# Fitting a nanobody to a bacterial carrier domain

The surface this nanobody covers is a patch of helices and adjoining loops, with hydrophobic side chains among polar and charged ones. It belongs to a carrier domain-containing protein from Alphaproteobacteria. All structures and binding effects here are model predictions, not experimental findings.

Target sequence: MSDIDKGLLEIIKGHAIGLTGEPTRETPIADLGIDSFSIVEIIYEVEEKLGVEVPFNANENPLGNMKTVGDLIDAVKKLAGKE

Starting nanobody: QVQLVESGGGLVQPGGSLRLSCAASGFEDEDFKIPSEGWFRQAPGQGLEAVAAIDPEGGSIYYADSVKGRFTISRDNSKNTLYLQMNSLRAEDTAVYYCAANVETPDEDGTFNFYWGQGTLVTVSS

Here is the predicted structure of the unmutated complex.
């Protein structure tokens, strides 16, 4: 697991509410107990803590078709150019 | 296709007011569920900052500490439009303001998609 992956998991864990145990790539986003406001806060924290720029592309679906924490991590890495 | 279009930005003096609008289209296909909508801003040379968010059902409203008491988020479901009323504006509120939505697709519960628009510039200057 890359350092970027570990950093993203740590940020997501910090926003999870009521989660017992460590989130994994298979953890459903719905199980994090977070609202959509929290997802925006996670994106902001990713930019700050990881020193990456997440491009803001209007009228696209840059964070689409996501069900699990792993999907969120992969989408953010793609946006930041980390593929 | 879902589109979000912000409007209502402009130049205003400190202490003034502006009302931003976010018109959403592509949601007429009633297969989409929008769990929440929000306003975000990016000042020159700064990262993205969450400003305010509202649950589509109207039950929960969130504000950043920097705007509490000055900004009011609201929604007109008949027009599918999100509003941000900005009062007592300050120079530090100068930014491009974006609206965003978290949209669940009809194919599976819990599938998440984020959309945001092109932005509208707000400049607070004397």
């Amino acid at each position: 697991m890359s350092d970027i992956d570990k950093g993203l998991l740590e940020i997501i864990k910090g926003h999870a509410i009521g989660l017992t145990g460590e989130p994994t790539r298979e953890t459903p986003i719905a199980d994090l107990g977070i609202d959509s406001f929290s997802i925006v806060e996670i994106i902001y924290e990713v930019e700050e803590k990881l020193g990456v720029e997440v491009p803001f592309n209007a009228n696209e679906n840059p964070l689409g078709n996501m069900k699990t924490v792993g999907d969120l991590i992969d989408a953010v890495k793609k946006l930041a150019g980390k593929e | 296709q879902v589109q979000l279009v912000e409007s209502g930005g402009g130049l205003v003096q400190p202490g003034g007011s502006l009302r931003l609008s976010c018109a959403a289209s592509g949601f007429e296909d009633e297969d989409f569920k929008i769990p929440s909508e929000g306003w975000f801003r990016q000042a020159p040379g700064q990262g993205l900052e969450a400003v305010a968010a509202i649950d589509p059902e109207g039950g929960s409203i969130y504000y950043a500490d920097s705007v509490k008491g000055r900004f009011t988020i609201s929604r007109d479901n008949s027009k599918n439009t999100l509003y941000l009323q900005m009062n007592s504006l300050r120079a530090e509120d100068t930014a491009v303001y974006y609206c965003a939505a978290n949209v669940e697709t009809p194919d599976e519960d819990g599938t998440f998609n984020f959309y945001w628009g092109q932005g509208t510039l707000v400049t607070v200057s004397s």

Numbering is sequential along each chain, not by an antibody scheme. Residues are the nanobody's unless marked as the target's. Each mutant is built on and compared with the reference, the best design so far. Initially that is the starting nanobody, which the model cannot place reliably.

## The CDR loops

Under asparagine 102 to glutamine, aspartate 109 to tyrosine, asparagine 113 to valine and phenylalanine 114 to glutamate, all in CDR3, predicted affinity moves downward. Neither design docks convincingly, so contacts cannot explain why.

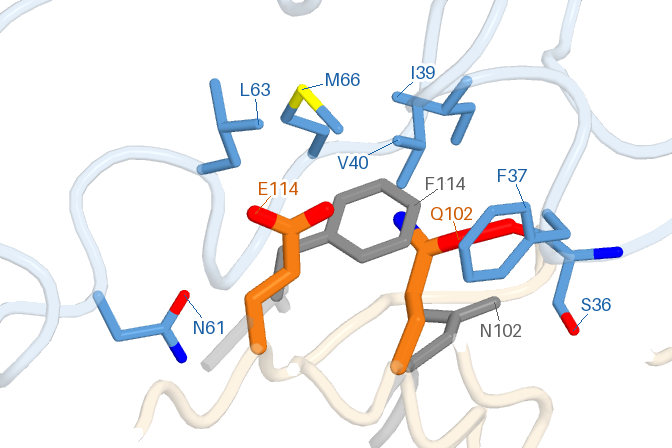
Phenylalanine 114 to glutamate and asparagine 102 to glutamine near target Ser36, Ile39 and Leu63, with old side chains gray, new ones orange and target residues blue. Throughout, dashed lines are the polar contacts of just the one model drawn; only those that persist from model to model count as bonds in the text.

The next mutant combines proline 35 to leucine in CDR1 with threonine 111 to valine and phenylalanine 112 to serine in CDR3, and is predicted to underperform the reference. Its placement is also too uncertain to interpret.

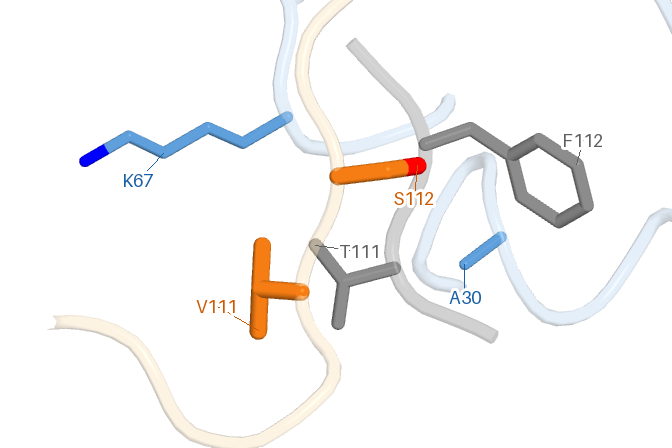
Phenylalanine 112 to serine and threonine 111 to valine near target Ala30 and Lys67, with the old binder laid onto the new pose.

From what the model says, alanine 53 to serine in CDR2, with phenylalanine 112 to proline and tyrosine 115 to alanine, likely diminishes binding. Again there are no dependable contacts to compare.

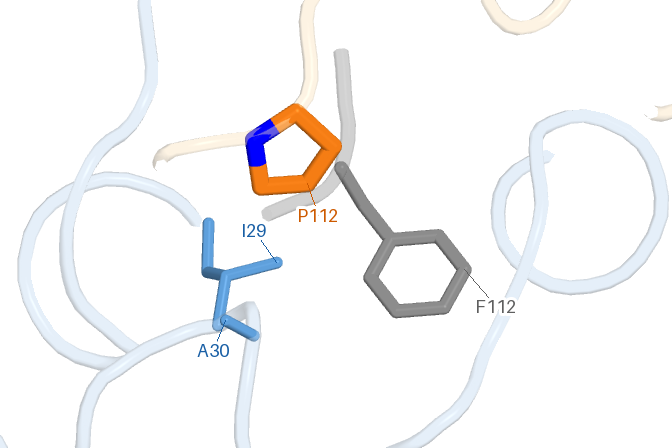
Phenylalanine 112 to proline near target Ile29 and Ala30, with the old binder laid onto the new pose.

## Around target Asp35, Ser36 and Ile39

With serine 36 to aspartate, asparagine 102 to leucine and threonine 111 to valine, the modelled complex seems far more tightly bound. This mutant becomes the reference, and it has a defined pose.

Asp36 in CDR1 lies against target Asp35 and Ser36, hydrogen bonding to the serine and its backbone. Carboxylates are good acceptors, which may offset the like charge of target Asp35. Leu102 packs against target Asp35, Ser36 and Ile39, the last a natural hydrophobic partner, while Val111 meets target Asn65 and Lys67. No change earns the credit alone, and Val111 also appears in an earlier losing mutant.

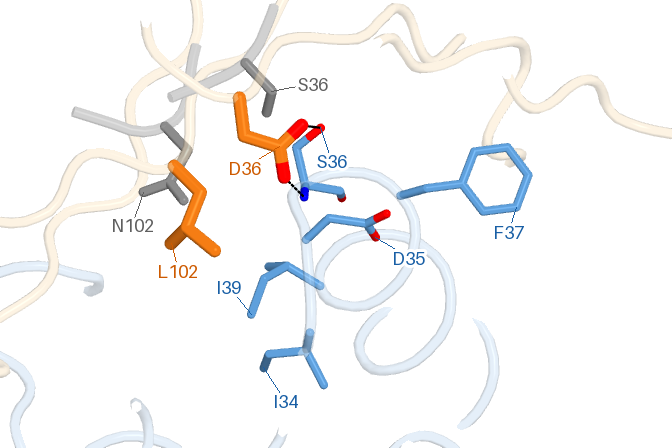
Asparagine 102 to leucine and serine 36 to aspartate beside target Asp35, Ser36 and Ile39.

Under glutamate 28 to threonine, leucine 102 to asparagine and glycine 110 to proline, computed affinity falls. Position 28 has no lasting contact either way, and position 110 still only grazes target Met66 and Lys67. Asn102 merely brushes the patch that leucine covers, so lost packing is a plausible cause. Target Asn61 also loses its hydrogen bond with Phe114 and its contact with Trp116, though it gains Tyr115.

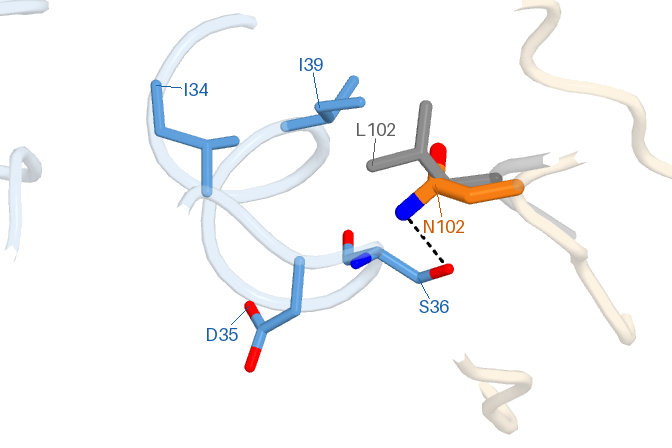
Leucine 102 to asparagine beside target Ile34, Asp35, Ser36 and Ile39.

## CDR3 along the target loop from Asn61 to Lys67

Taken together, aspartate 36 to asparagine, leucine 102 to threonine and phenylalanine 112 to leucine fall far below the reference in predicted binding, leaving no reliable pose. In the reference, Phe112 rests on target Ile29 and Ala30 while its backbone pairs with target Asn65 and Met66. Altering it alongside Asp36 and Leu102 may loosen several footholds at once.

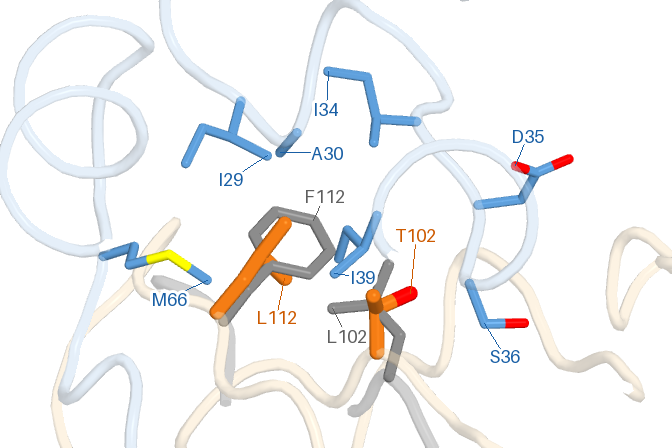
Phenylalanine 112 to leucine and leucine 102 to threonine near target Ile29, Ala30 and Ile39.

According to the model, glycine 38 to histidine, leucine 102 to valine, phenylalanine 112 to leucine and phenylalanine 114 to tryptophan likely weaken binding greatly. Docking becomes uncertain. The reference's Phe114 sits among target Ser36, Ile39 and Leu63, with backbone hydrogen bonds to target Asn61 and Leu63, and Gly38 skims target Ser36. Larger residues could crowd either spot.

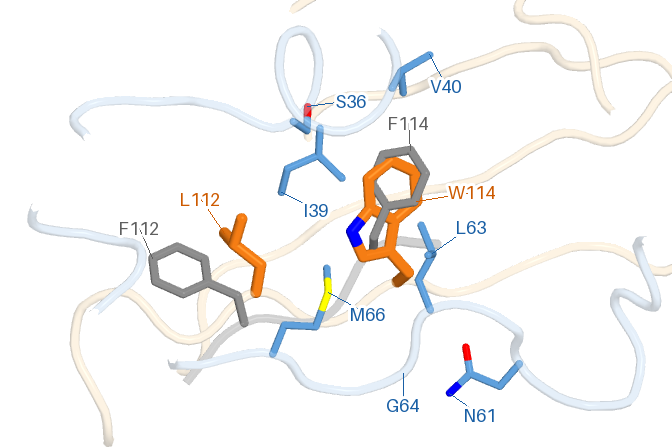
Phenylalanine 114 to tryptophan and phenylalanine 112 to leucine near target Ile39, Leu63 and Met66.

With glycine 110 to asparagine, phenylalanine 114 to tyrosine and tyrosine 115 to arginine, the predicted complex seems much more loosely bound and loses its clear orientation. Gly110 and Tyr115 hardly touch the target in the reference, so suspicion falls on adding a hydroxyl to the largely hydrophobic site of Phe114, although that change is not isolated.

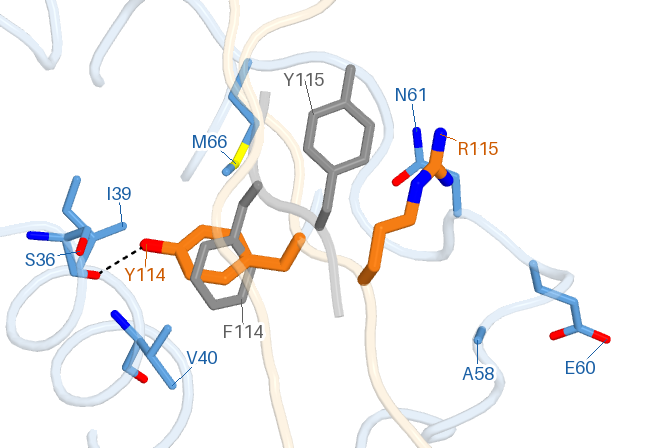
Phenylalanine 114 to tyrosine and tyrosine 115 to arginine near target Ile39, Val40 and Asn61.

Under tyrosine 62 to methionine, valine 111 to threonine and phenylalanine 114 to histidine, expected affinity drops steeply, and no trustworthy pose remains. The mutant gives up the CDR2 ring that packs against target Phe37 and makes two CDR3 contact residues more polar. Any of these could contribute.

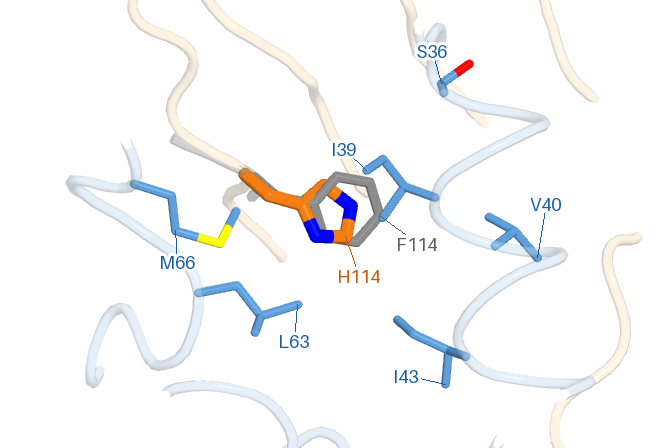
Phenylalanine 114 to histidine among target Ser36, Ile39, Val40 and Leu63.

The set of aspartate 36 to histidine, valine 111 to glutamate, phenylalanine 112 to glutamine and phenylalanine 114 to tyrosine is predicted to trail the reference by a wide margin. The model cannot settle on a placement. The carboxylate that bonds to target Ser36 is gone, and nonpolar packing residues gain polar groups, which are probably costlier to bury.

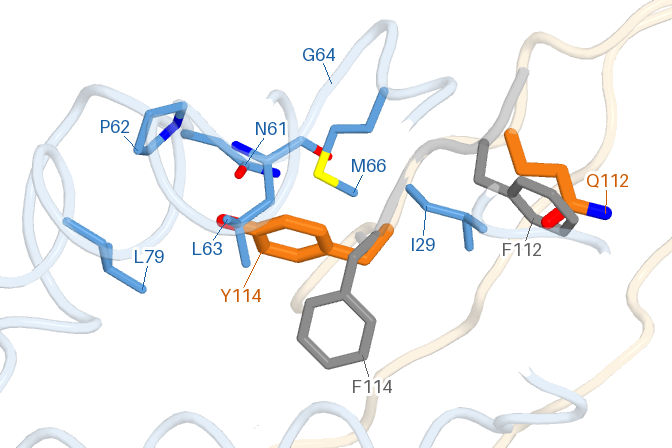
Phenylalanine 114 to tyrosine and phenylalanine 112 to glutamine near target Ile29, Leu63 and Met66, with the mutant laid onto the earlier design's pose.

## Around target Ile29, Ala30 and Asp35

Going by the model, aspartate 36 to serine, leucine 102 to histidine and phenylalanine 112 to tyrosine likely diminish binding sharply. With the pose undefined, the reasons are guesses: serine may not reproduce aspartate's hydrogen bonds, and histidine may suit target Ile39 less well than leucine does.

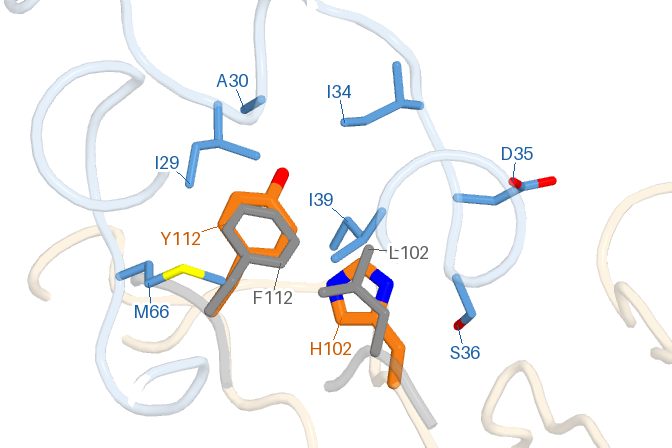
Phenylalanine 112 to tyrosine and leucine 102 to histidine near target Ile29, Ala30, Asp35 and Ile39.

With proline 35 to histidine, aspartate 55 to isoleucine, glycine 110 to proline and phenylalanine 112 to tyrosine, the modelled complex seems more tightly bound. All four changes carry forward into the new reference.

His35 packs against target Asp35 and Ile55 just reaches it, where neither predecessor makes steady contact. Removing a negative charge near that aspartate may help. Pro110 now rests on target Ala30, and Tyr112 keeps phenylalanine's packing and backbone bonds. Asp109 replaces Val111 against target Lys67, while Leu102 loses its packing with target Ser36. Both Pro110 and Tyr112 occur in earlier losers, so a losing combination does not rule out each of its members.

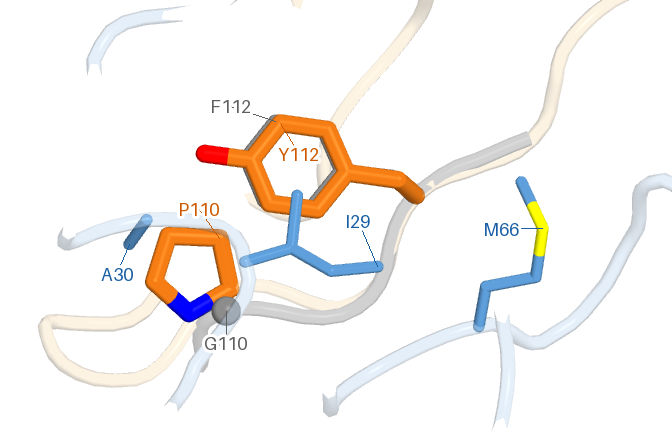
Phenylalanine 112 to tyrosine and glycine 110 to proline beside target Ile29, Ala30 and Met66.

## The wider CDR surface and the framework

Under aspartate 29 to phenylalanine, isoleucine 61 to threonine and proline 106 to glycine, predicted affinity hardly moves, and the reference stays. That fits positions with no steady target contact before or after, although Val111 does regain target Lys67.

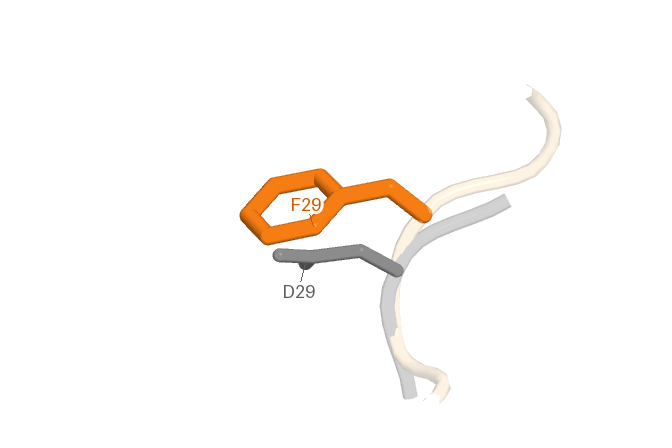
Aspartate 29 to phenylalanine, with no target residue close enough to draw.

A mutant with glutamate 37 to phenylalanine, leucine 102 to tyrosine and phenylalanine 114 to leucine underperforms the reference in computed binding. Position 37 loses its light touch on target Ser36, while Tyr102 still covers target Asp35 and Ile39. Leu114 keeps target Ile39 and Leu63 but loses target Ser36 and the hydrogen bond to target Asn61, suggesting that it fills the site less well.

The framework contacts shift too: Phe40 trades target Phe56 for target Ser36 and Phe37, and Leu48 leaves target Ile43. Asp36 stops packing against target Asp35, yet their like charges come close.

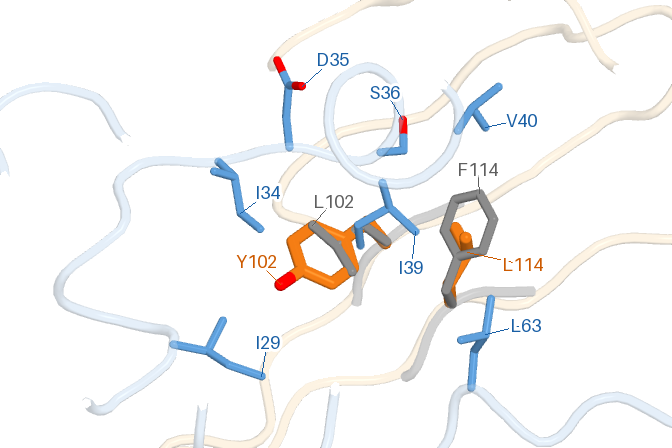
Phenylalanine 114 to leucine and leucine 102 to tyrosine near target Asp35, Ser36, Ile39 and Leu63.

The model suggests that histidine 35 to valine, glutamate 37 to leucine, asparagine 113 to serine and tyrosine 115 to asparagine likely reduce binding. Ser113 preserves the packing against target Gly64 and the hydrogen bond to the backbone of target Asn65. However, Val35 loses target Asp35, and positions 37 and 115 lose their faint contacts.

Once more, Asp36 nears the charge of target Asp35, and Phe40 and Leu48 let go of target Phe56 and Ile43. These costs may outweigh new contacts from Phe40 to target Ser36 and Tyr98 to target Ala58.

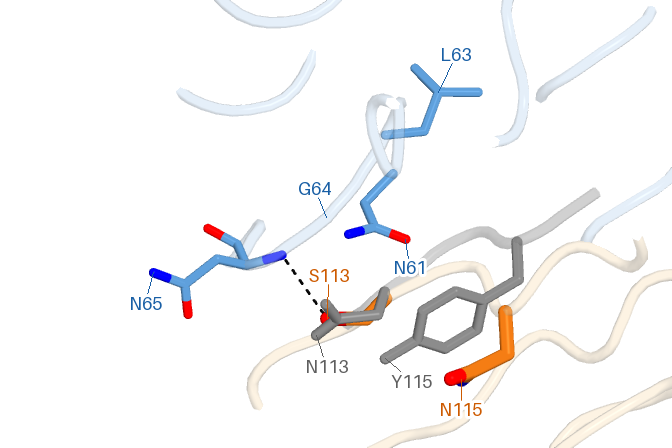
Asparagine 113 to serine and tyrosine 115 to asparagine along target Asn61, Leu63, Gly64 and Asn65.

## CDR3 between target Ala30 and Lys67

With proline 110 to tyrosine, valine 111 to isoleucine and tyrosine 112 to valine, the predicted complex seems about as tightly bound, so the reference stands. Tyr110 keeps target Ala30, and the longer Ile111 reaches target Lys67 as well as Asn65. Val112 retains target Ile29 and the backbone bond to target Met66, but drops target Ala30 and Asn65. Leu102 also loses target Ile39. The contacts do not fully explain why these losses cost so little.

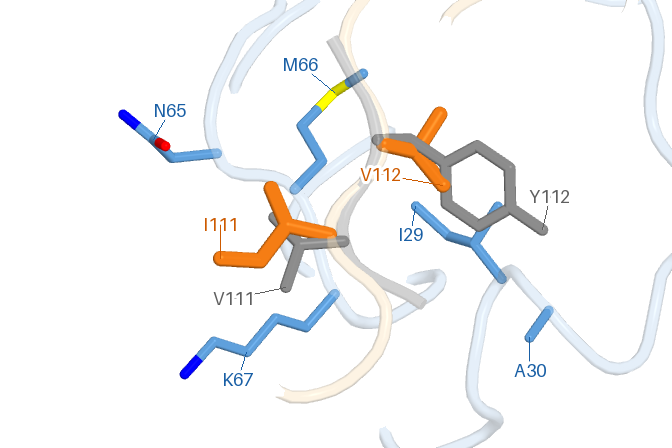
Tyrosine 112 to valine and valine 111 to isoleucine near target Ile29, Ala30, Asn65 and Lys67.

## The whole interface

The best design overall carries His35, Asp36, Ile55, Leu102, Pro110, Val111 and Tyr112. It is predicted to bind far better than the start, with moderate confidence in its interface.

Its sequence: QVQLVESGGGLVQPGGSLRLSCAASGFEDEDFKIHDEGWFRQAPGQGLEAVAAIIPEGGSIYYADSVKGRFTISRDNSKNTLYLQMNSLRAEDTAVYYCAALVETPDEDPVYNFYWGQGTLVTVSS

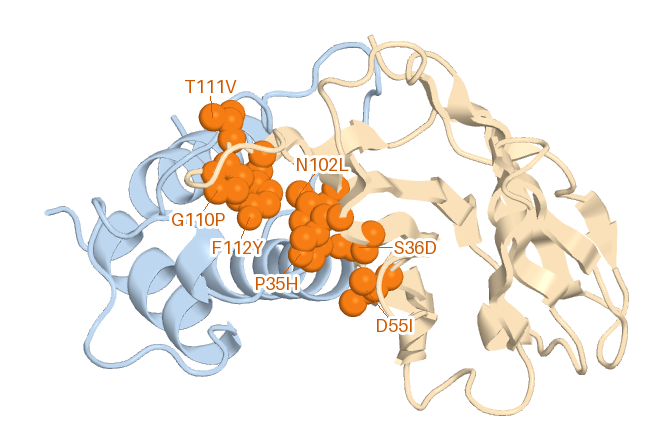
The whole final complex, with the target pale blue, the binder pale orange and side chains that differ from the start as orange spheres.

Every mutant bundles several changes, so preferences at single positions are inferences. Around target Asp35, Ser36 and Ile39, the predictions favor histidine at 35, a hydrogen-bonding aspartate at 36, leucine at 102 and phenylalanine at 114. They also favor CDR3 backbone pairing through 112 and 114, a nonpolar branched residue at 111, and Asp109 in a salt bridge with target Lys67. Positions 110 and 112 allow more variety: proline with tyrosine fares about as well as tyrosine with valine when 111 is isoleucine.

The favored pose also uses unchanged hydrophobic residues, with Phe40, Leu48, Tyr98 and Trp116 around target Phe56, and Ala50, Ala53 and Tyr62 against target Phe37. The predictions argue against disturbing that framework packing, replacing Asp36, putting polar or smaller side chains at 102, or exchanging Phe114, even for another aromatic.